Antibody recognition of a DUF721 domain-containing protein

A lysine in a loop just beyond a helix marks this site on the DUF721 domain-containing protein from Fibrobacteraceae. The starting antibody Fv meets it with hydrogen bonds, an aromatic ring and a salt bridge. All structures here, and every gain, loss or neutral effect, are computational estimates rather than measurements.

Target sequence: MMFAEDYPKKRRTDPKEHKLKSLTHAGVILAKVLSAGALGEKQYLFKLVSNIETLFGKPMSEHLKIVDLQDSVLVLKASNSVWKSESAYQKKAIIERCNGLLGVKYVKNIRFV

Starting design: VH: EVQLVQSGAEVKKPGSSVKVSCKASGYTDSRGYFSWVRQAPGQGLEWMGEILPIYGTAYYAQKFQGRVTITADESTSTAYMELSSLRSEDTAVYYCARTEIMDNNVLLYWGQGTLVTVSS VL: NFMLTQPHSVSESPGKTVTISCTRSSGSISDGFVQWYQQRPGSAPTTVIYRDDERPSGVPDRFSGSIDSSSNSASLTISGLKTEDEADYYCQSGALGKKILVFGGGTKLTVL

Predicted starting complex, target first:
Amino acid sequence: MMFAEDYPKKRRTDPKEHKLKSLTHAGVILAKVLSAGALGEKQYLFKLVSNIETLFGKPMSEHLKIVDLQDSVLVLKASNSVWKSESAYQKKAIIERCNGLLGVKYVKNIRFV
Amino acid sequence: EVQLVQSGAEVKKPGSSVKVSCKASGYTDSRGYFSWVRQAPGQGLEWMGEILPIYGTAYYAQKFQGRVTITADESTSTAYMELSSLRSEDTAVYYCARTEIMDNNVLLYWGQGTLVTVSS
Amino acid sequence: NFMLTQPHSVSESPGKTVTISCTRSSGSISDGFVQWYQQRPGSAPTTVIYRDDERPSGVPDRFSGSIDSSSNSASLTISGLKTEDEADYYCQSGALGKKILVFGGGTKLTVL
């Protein structure tokens, strides 16, 4: 599974590991749910969304949102028509960056909403 | 310049374990993987597994599942590979390699290799 | 899982061009990125092609990579062969839905 890694079993610790460990534990639980094998495409979506600033860089990441990933089509929403046009012009580059982060060529196309 | 420096050569007896370290220095993206690849004498490259240090999550090739443990210490940019129940067939050069986050399947940087010899 | 099959050896004269194939046994070669590694005797591998056809800094442009979906294969092409190109070459790729790295069996290039 993509993000669905073998999880470290780190939940057994000192009782005083309350708040900080609880946040880490929640992250581990979420990744485990995604790794249950039924959610492969959603695991790719999670990885892309979780790394959006690394993926797009600071000005673009503030103007593009990843809405969905379905049937190898990445669904984006741009903040305005200028950013929509710019992003559509760069489709190939965006697909290549997404697939590089995923490590496989899963994203085949982009659609704007 | 990114460099990966591995621990020195080891001679081990059958049935024992070996732990090889790999320290990354220079510019590195800690969100990329450390990967472990071995090469028996006269043989090809064989992927063993990898770890994503920021999550501490490791993946293993099925052949090594149960015998290999891959860990990382993000604070020192160091990964470790431990192979247990060693056999003579485990004699090999063990390489670490590293990806960058935007090229997660590309072993872009390679360590110098660590020879592990298993003999009685 | 899938296999990547390479010819065991290839040879060619200095100044000529050689092509090394890498054929994927199941699934599409286009599902993953193909890397090529060069390994000289006694040395660690180094990357000469990544992402199918990209060269890392310092790799001469006489090294090129390509994908042929119809034959389900990748190719490494080395033009203007030099004696220093004599090495073992490995292709490597991954699979959709799994976090695995698969290496080809390797090709020994002899420059005569």

Binder residues are labelled HC (heavy chain) or LC (light chain), and unlabelled residues are the target's. Numbering runs sequentially along each chain, without an antibody scheme.

At the outset, LC Asp31, LC Gly32, LC Phe33 and LC Asp52 surround that lysine, Lys105, while LC Leu96 rests against Val104 and Tyr106. The HC lies over the neighbouring helices. Each variant is made from the running best and compared with it.

Variant 1. Introducing HC M102L should make binding far weaker. In CDR-H3, the methionine lies against Thr54, Leu55, Arg97 and Leu101. Leucine is similarly hydrophobic but shorter and branched. The variant has no reliable modelled pose, so it is unclear why the exchange fares badly in this sequence.

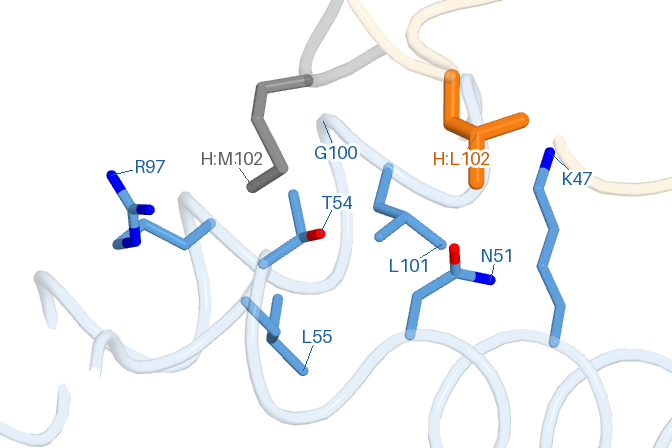
HC M102L is overlaid on the earlier pose near Thr54, Leu55, Arg97 and Leu101, with the old side chain gray, the new one orange and target residues blue. In every panel, a dashed line is a polar contact in that particular model; some don't hold up in repeat predictions, and the text doesn't count them.

Variant 2. The thing to know about HC I101V with HC N105L is that the pair greatly weakens the predicted interaction. Within CDR-H3, HC Ile101 grazes Asn51, Thr54, Gly100 and Leu101, and HC Asn105 sits against Gly103. One substitution trims a methyl group and the other removes a polar amide. Either could be responsible, and the new contacts cannot be assigned.

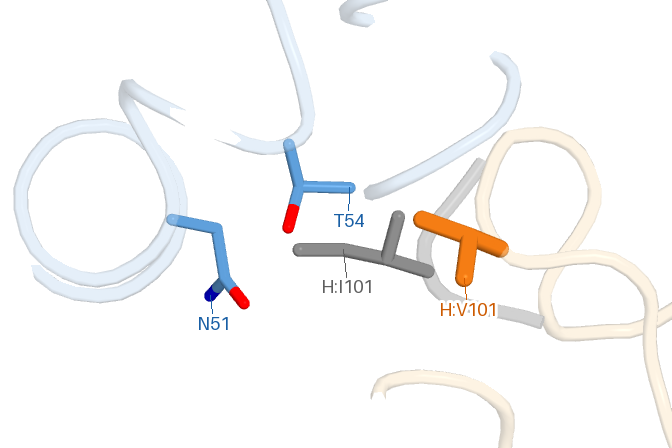
HC I101V is shown beside Asn51 and Thr54.

Variant 3. LC G97F is predicted to render the binder more potent at binding the target. The CDR-L3 glycine offers only a backbone hydrogen bond to Tyr44. Phenylalanine keeps that bond and, as the pose shifts, adds packing against Gly37, Gly40, Tyr44 and Tyr106. Glycines leave room for a ring to approach and tyrosines offer aromatic surface, which probably explains the gain. This variant becomes the running best.

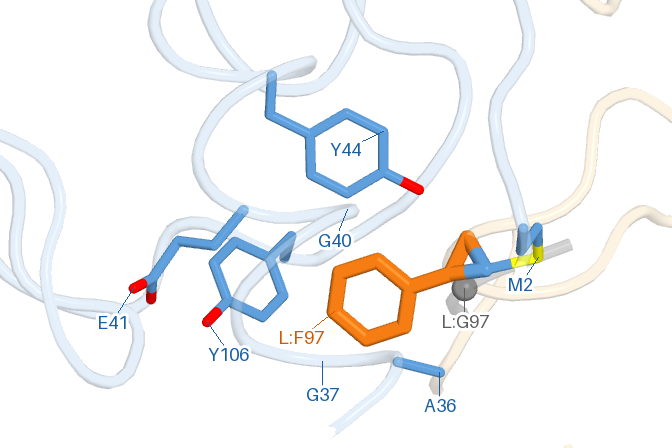
LC G97F is shown with Gly37, Gly40, Tyr44 and Tyr106.

Variant 4. Predicted binding under LC F97Y with LC K98H is impaired. Tyrosine keeps the backbone bond and the packing against Gly40, Tyr44 and Tyr106, but loses Gly37. Neither residue at LC 98 holds a steady target contact. The added hydroxyl may suit this patch poorly, although its effect cannot be separated from that of the histidine.

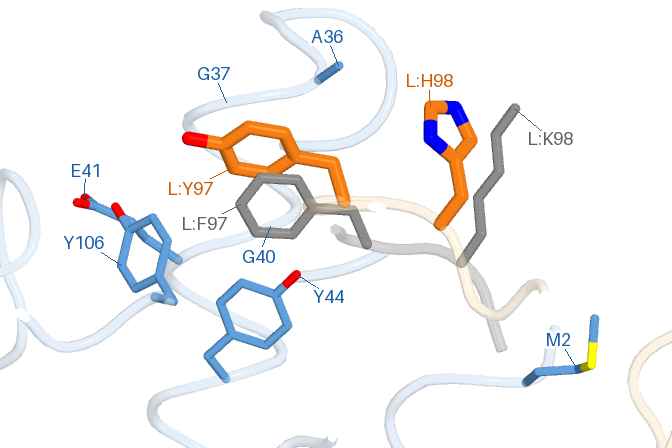
LC F97Y and LC K98H appear with Gly37, Gly40, Tyr44 and Tyr106.

Variant 5. Adding LC G32P and LC L96I should make binding much weaker. LC Gly32, in CDR-L1, hydrogen-bonds through its backbone to Lys105, and LC Leu96, in CDR-L3, covers Val104 and Tyr106. Proline restricts the backbone and removes its amide hydrogen, while isoleucine moves the branch closer to the main chain. Either might disturb the fit to the target loop, but no dependable pose emerges.

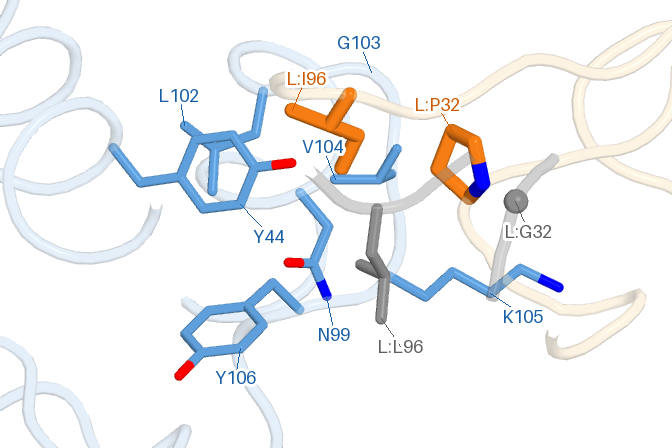
LC G32P and LC L96I are overlaid on the earlier pose near Val104, Lys105 and Tyr106.

Variant 6. The point about HC N105H with LC L96M is that they sharply weaken the computed interaction. In the running best, HC Asn105 both touches Gly103 and hydrogen-bonds to its backbone. A bulkier histidine may not reproduce that geometry, and flexible methionine may cover Val104 and Tyr106 less well than leucine. The variant's placement is too uncertain to test either idea.

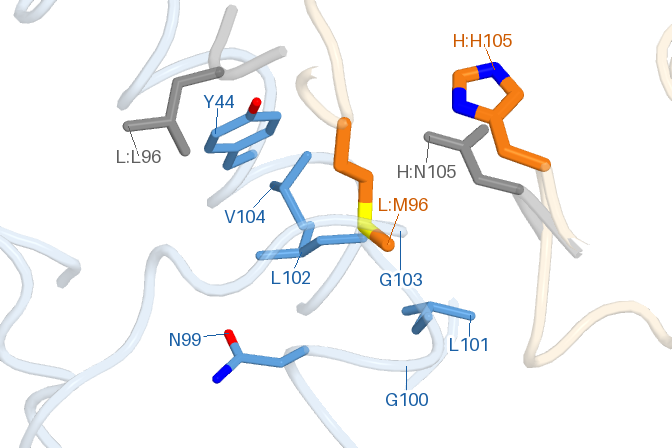
HC N105H and LC L96M are superposed on the earlier pose near Tyr44, Gly103 and Val104.

Variant 7. LC S30G is expected to leave the binder neither appreciably more nor less potent. The CDR-L1 serine only brushes Lys105, and glycine brushes Lys105 and Lys108. The hydroxyl seems to contribute little at this edge of the interface. The substitution is not carried forward.

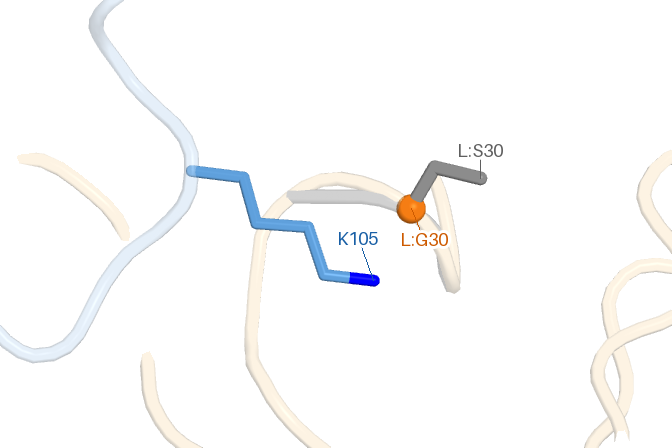
LC S30G appears beside Lys105, with the old binder laid onto the new pose.

Variant 8. Modelled binding under HC I101L with HC M102L is severely impaired. HC Ile101 lightly touches Thr54, Gly100 and Leu101, while HC Met102 now packs against Thr54, Arg97 and Leu101. Both positions stay hydrophobic, yet the variant cannot be confidently placed. Hydrophobic character alone appears insufficient for this stretch of CDR-H3.

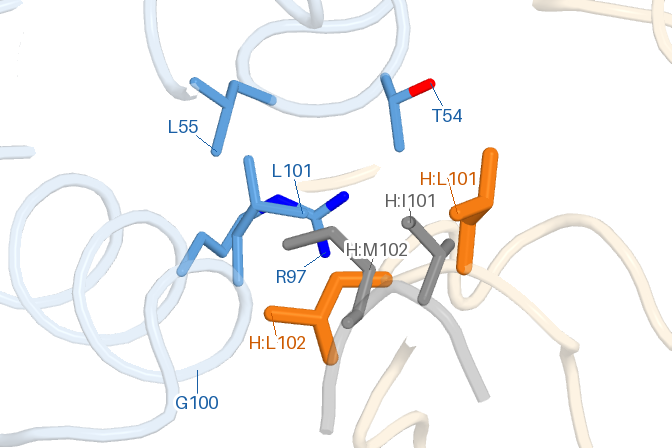
HC I101L and HC M102L are shown with Thr54, Arg97, Gly100 and Leu101.

Variant 9. Adding HC R31K and LC F97N should make binding weaker. The CDR-H1 arginine hydrogen-bonds to Thr54, whereas lysine, in a shifted pose, merely grazes Asn51. Asparagine at LC 97 keeps the backbone bond to Tyr44 and adds another hydrogen bond to it, but forfeits the ring's packing. The new bond apparently fails to offset the combined losses.

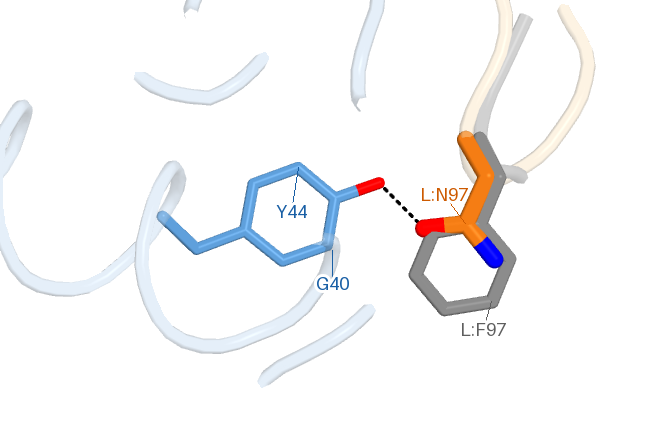
LC F97N appears with Gly40 and Tyr44, the old binder laid onto the new pose.

Variant 10. What matters about HC M102Y with LC K98V is that they greatly weaken the predicted interaction. The pose shifts, and tyrosine retains Thr54 but loses the methionine's contacts with Arg97 and Leu101. A rigid ring may fit this helical surface poorly. Valine at LC 98, like lysine, has no lasting target contact, but could still share responsibility.

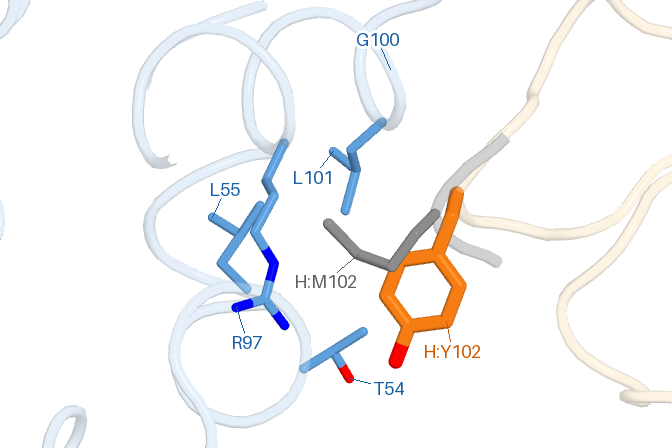
HC M102Y is shown with Thr54, Arg97 and Leu101.

Variant 11. LC K98L is predicted to render the binder far less potent. This CDR-L3 lysine has no steady partner on the target and the variant has no trustworthy pose, so contacts do not explain the loss. An indirect effect on loop shape is possible. The LC 98 substitutions in variants 4 and 10 may therefore have mattered too.

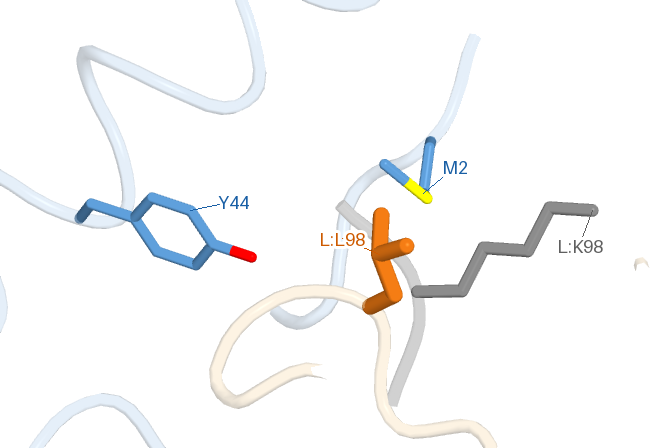
LC K98L is overlaid on the earlier pose near Met2 and Tyr44.

Variant 12. Computed binding under HC D103L with LC D31M is heavily impaired. HC Asp103, in CDR-H3, skims Gly100, and LC Asp31, in CDR-L1, pairs backbone to backbone with Lys105. No reliable arrangement emerges for the variant. Exchanging two carboxylates for hydrophobic groups may reduce attraction to the lysine-rich target loop, though neither substitution is tested alone.

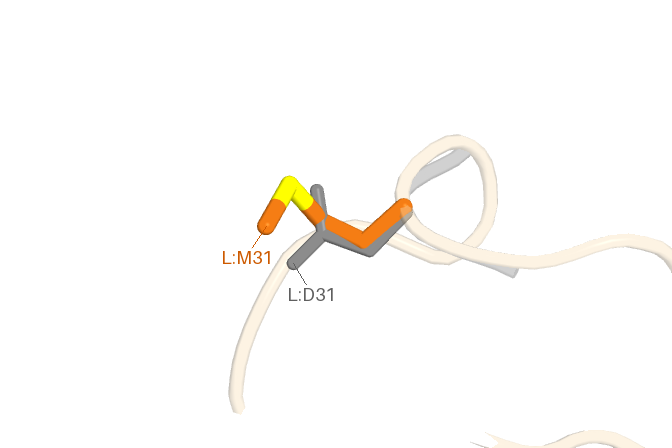
LC D31M is overlaid on the earlier pose, with no target residue close enough to be drawn.

Variant 13. Adding LC G32V should make binding far tighter. Valine preserves the glycine's backbone hydrogen bond to Lys105 and gains no target contact of its own, but neighbouring LC Asp31 now forms a salt bridge with Lys108. Valine may steady CDR-L1 in a shape that presents this carboxylate, without the stricter constraints of proline. This variant, which retains LC G97F, becomes the running best.

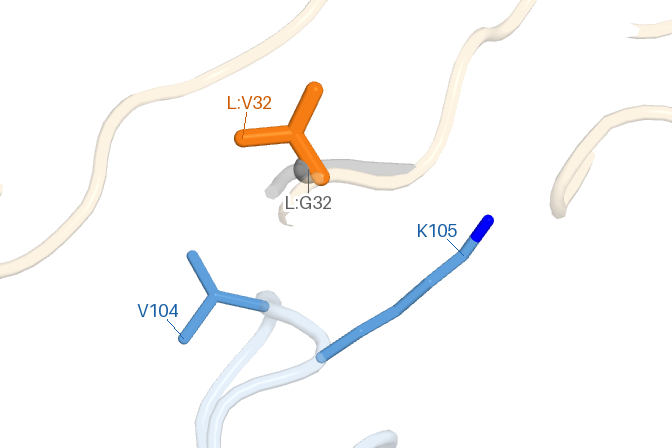
LC G32V is shown beside Val104 and Lys105.

Variant 14. The thing to know about HC M102L with HC D103N is that the pair strengthens the predicted interaction. Leucine keeps Thr54 and Leu101 but gives up Arg97, and asparagine skims Gly100 as aspartate does. Elsewhere, HC Tyr59 gains packing against Glu5 and HC Asn104 against Gly103, while LC Lys99 approaches the like-charged Lys47. The contrast with variants 1 and 8 suggests that leucine depends on context, perhaps its newly neutral neighbour or LC Val32. Both substitutions join the running best.

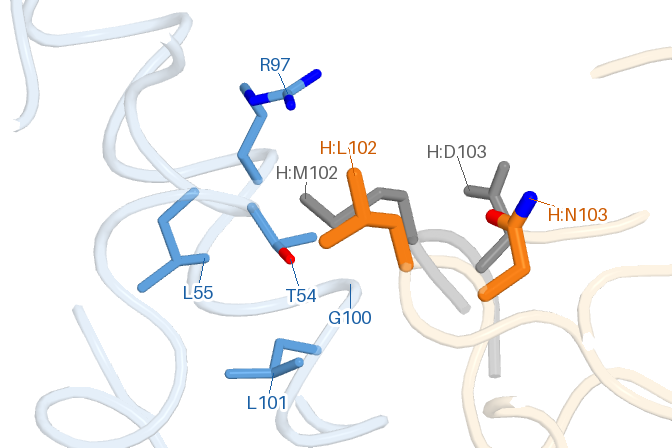
HC M102L and HC D103N appear with Thr54, Arg97, Gly100 and Leu101.

Variant 15. HC R31T is expected to leave the binder about as potent as before. Threonine loses the arginine's hydrogen bond to Thr54 and finds no stable replacement. That CDR-H1 bond seems dispensable here, which hints that LC F97N is the costlier substitution in variant 9, although the backgrounds differ. The running best keeps its arginine.

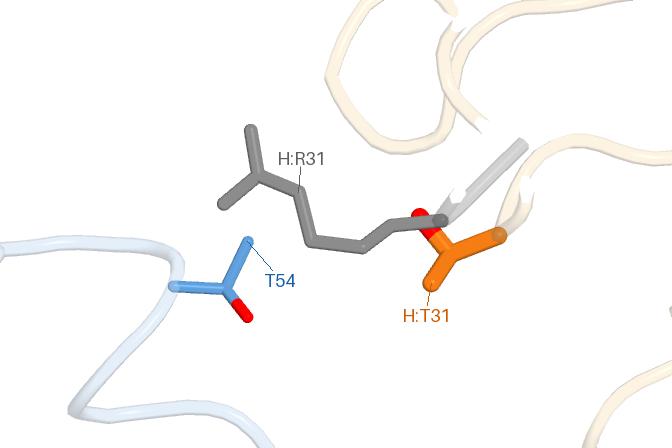
HC R31T is shown beside Thr54.

The best design overall is variant 14, which carries LC G97F, LC G32V, HC M102L and HC D103N. It is predicted to bind far better than the start, and its interface is modelled with confidence.

Final design: VH: EVQLVQSGAEVKKPGSSVKVSCKASGYTDSRGYFSWVRQAPGQGLEWMGEILPIYGTAYYAQKFQGRVTITADESTSTAYMELSSLRSEDTAVYYCARTEILNNNVLLYWGQGTLVTVSS VL: NFMLTQPHSVSESPGKTVTISCTRSSGSISDVFVQWYQQRPGSAPTTVIYRDDERPSGVPDRFSGSIDSSSNSASLTISGLKTEDEADYYCQSGALFKKILVFGGGTKLTVL

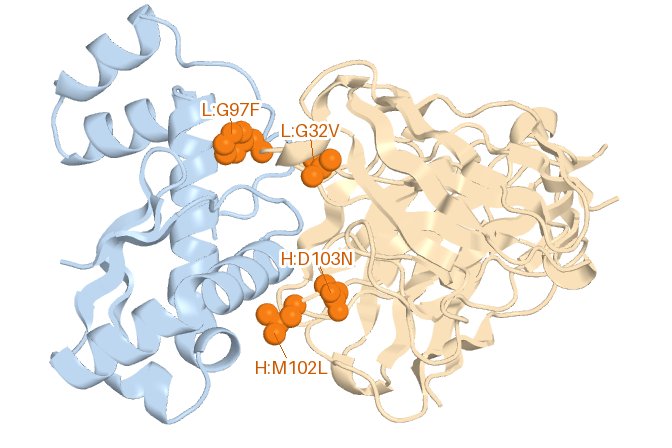
The final complex shows the target in pale blue, the binder in pale orange and the side chains that differ from the start as orange spheres.

The predictions favor a binder that grips the loop around Lys105. LC Asp52 and LC Asp31 supply negative charges for Lys105 and Lys108 respectively, LC Phe33 and LC Leu96 provide hydrophobic cover, and valine is preferred to glycine at LC 32. Nearby, the patch formed by Gly40, Tyr44 and Tyr106 favors phenylalanine at LC 97.

On the HC side, they favor aliphatic residues at HC 101 and HC 102 against Thr54 and Leu101, with asparagines at HC 104 and HC 105 bonding to the target backbone. Leucine at HC 102 fares well only in the design that also has HC Asn103 and LC Val32, while LC 30 and HC 31 show some tolerance. The predictions disfavor leucine at LC 98, even though the lysine there has no steady target contact. Less certainly, because the evidence comes from paired substitutions, they argue against tyrosine at HC 102, proline at LC 32, replacing HC Asn105 or LC Leu96, and hydrophobic residues at LC 31 and HC 103.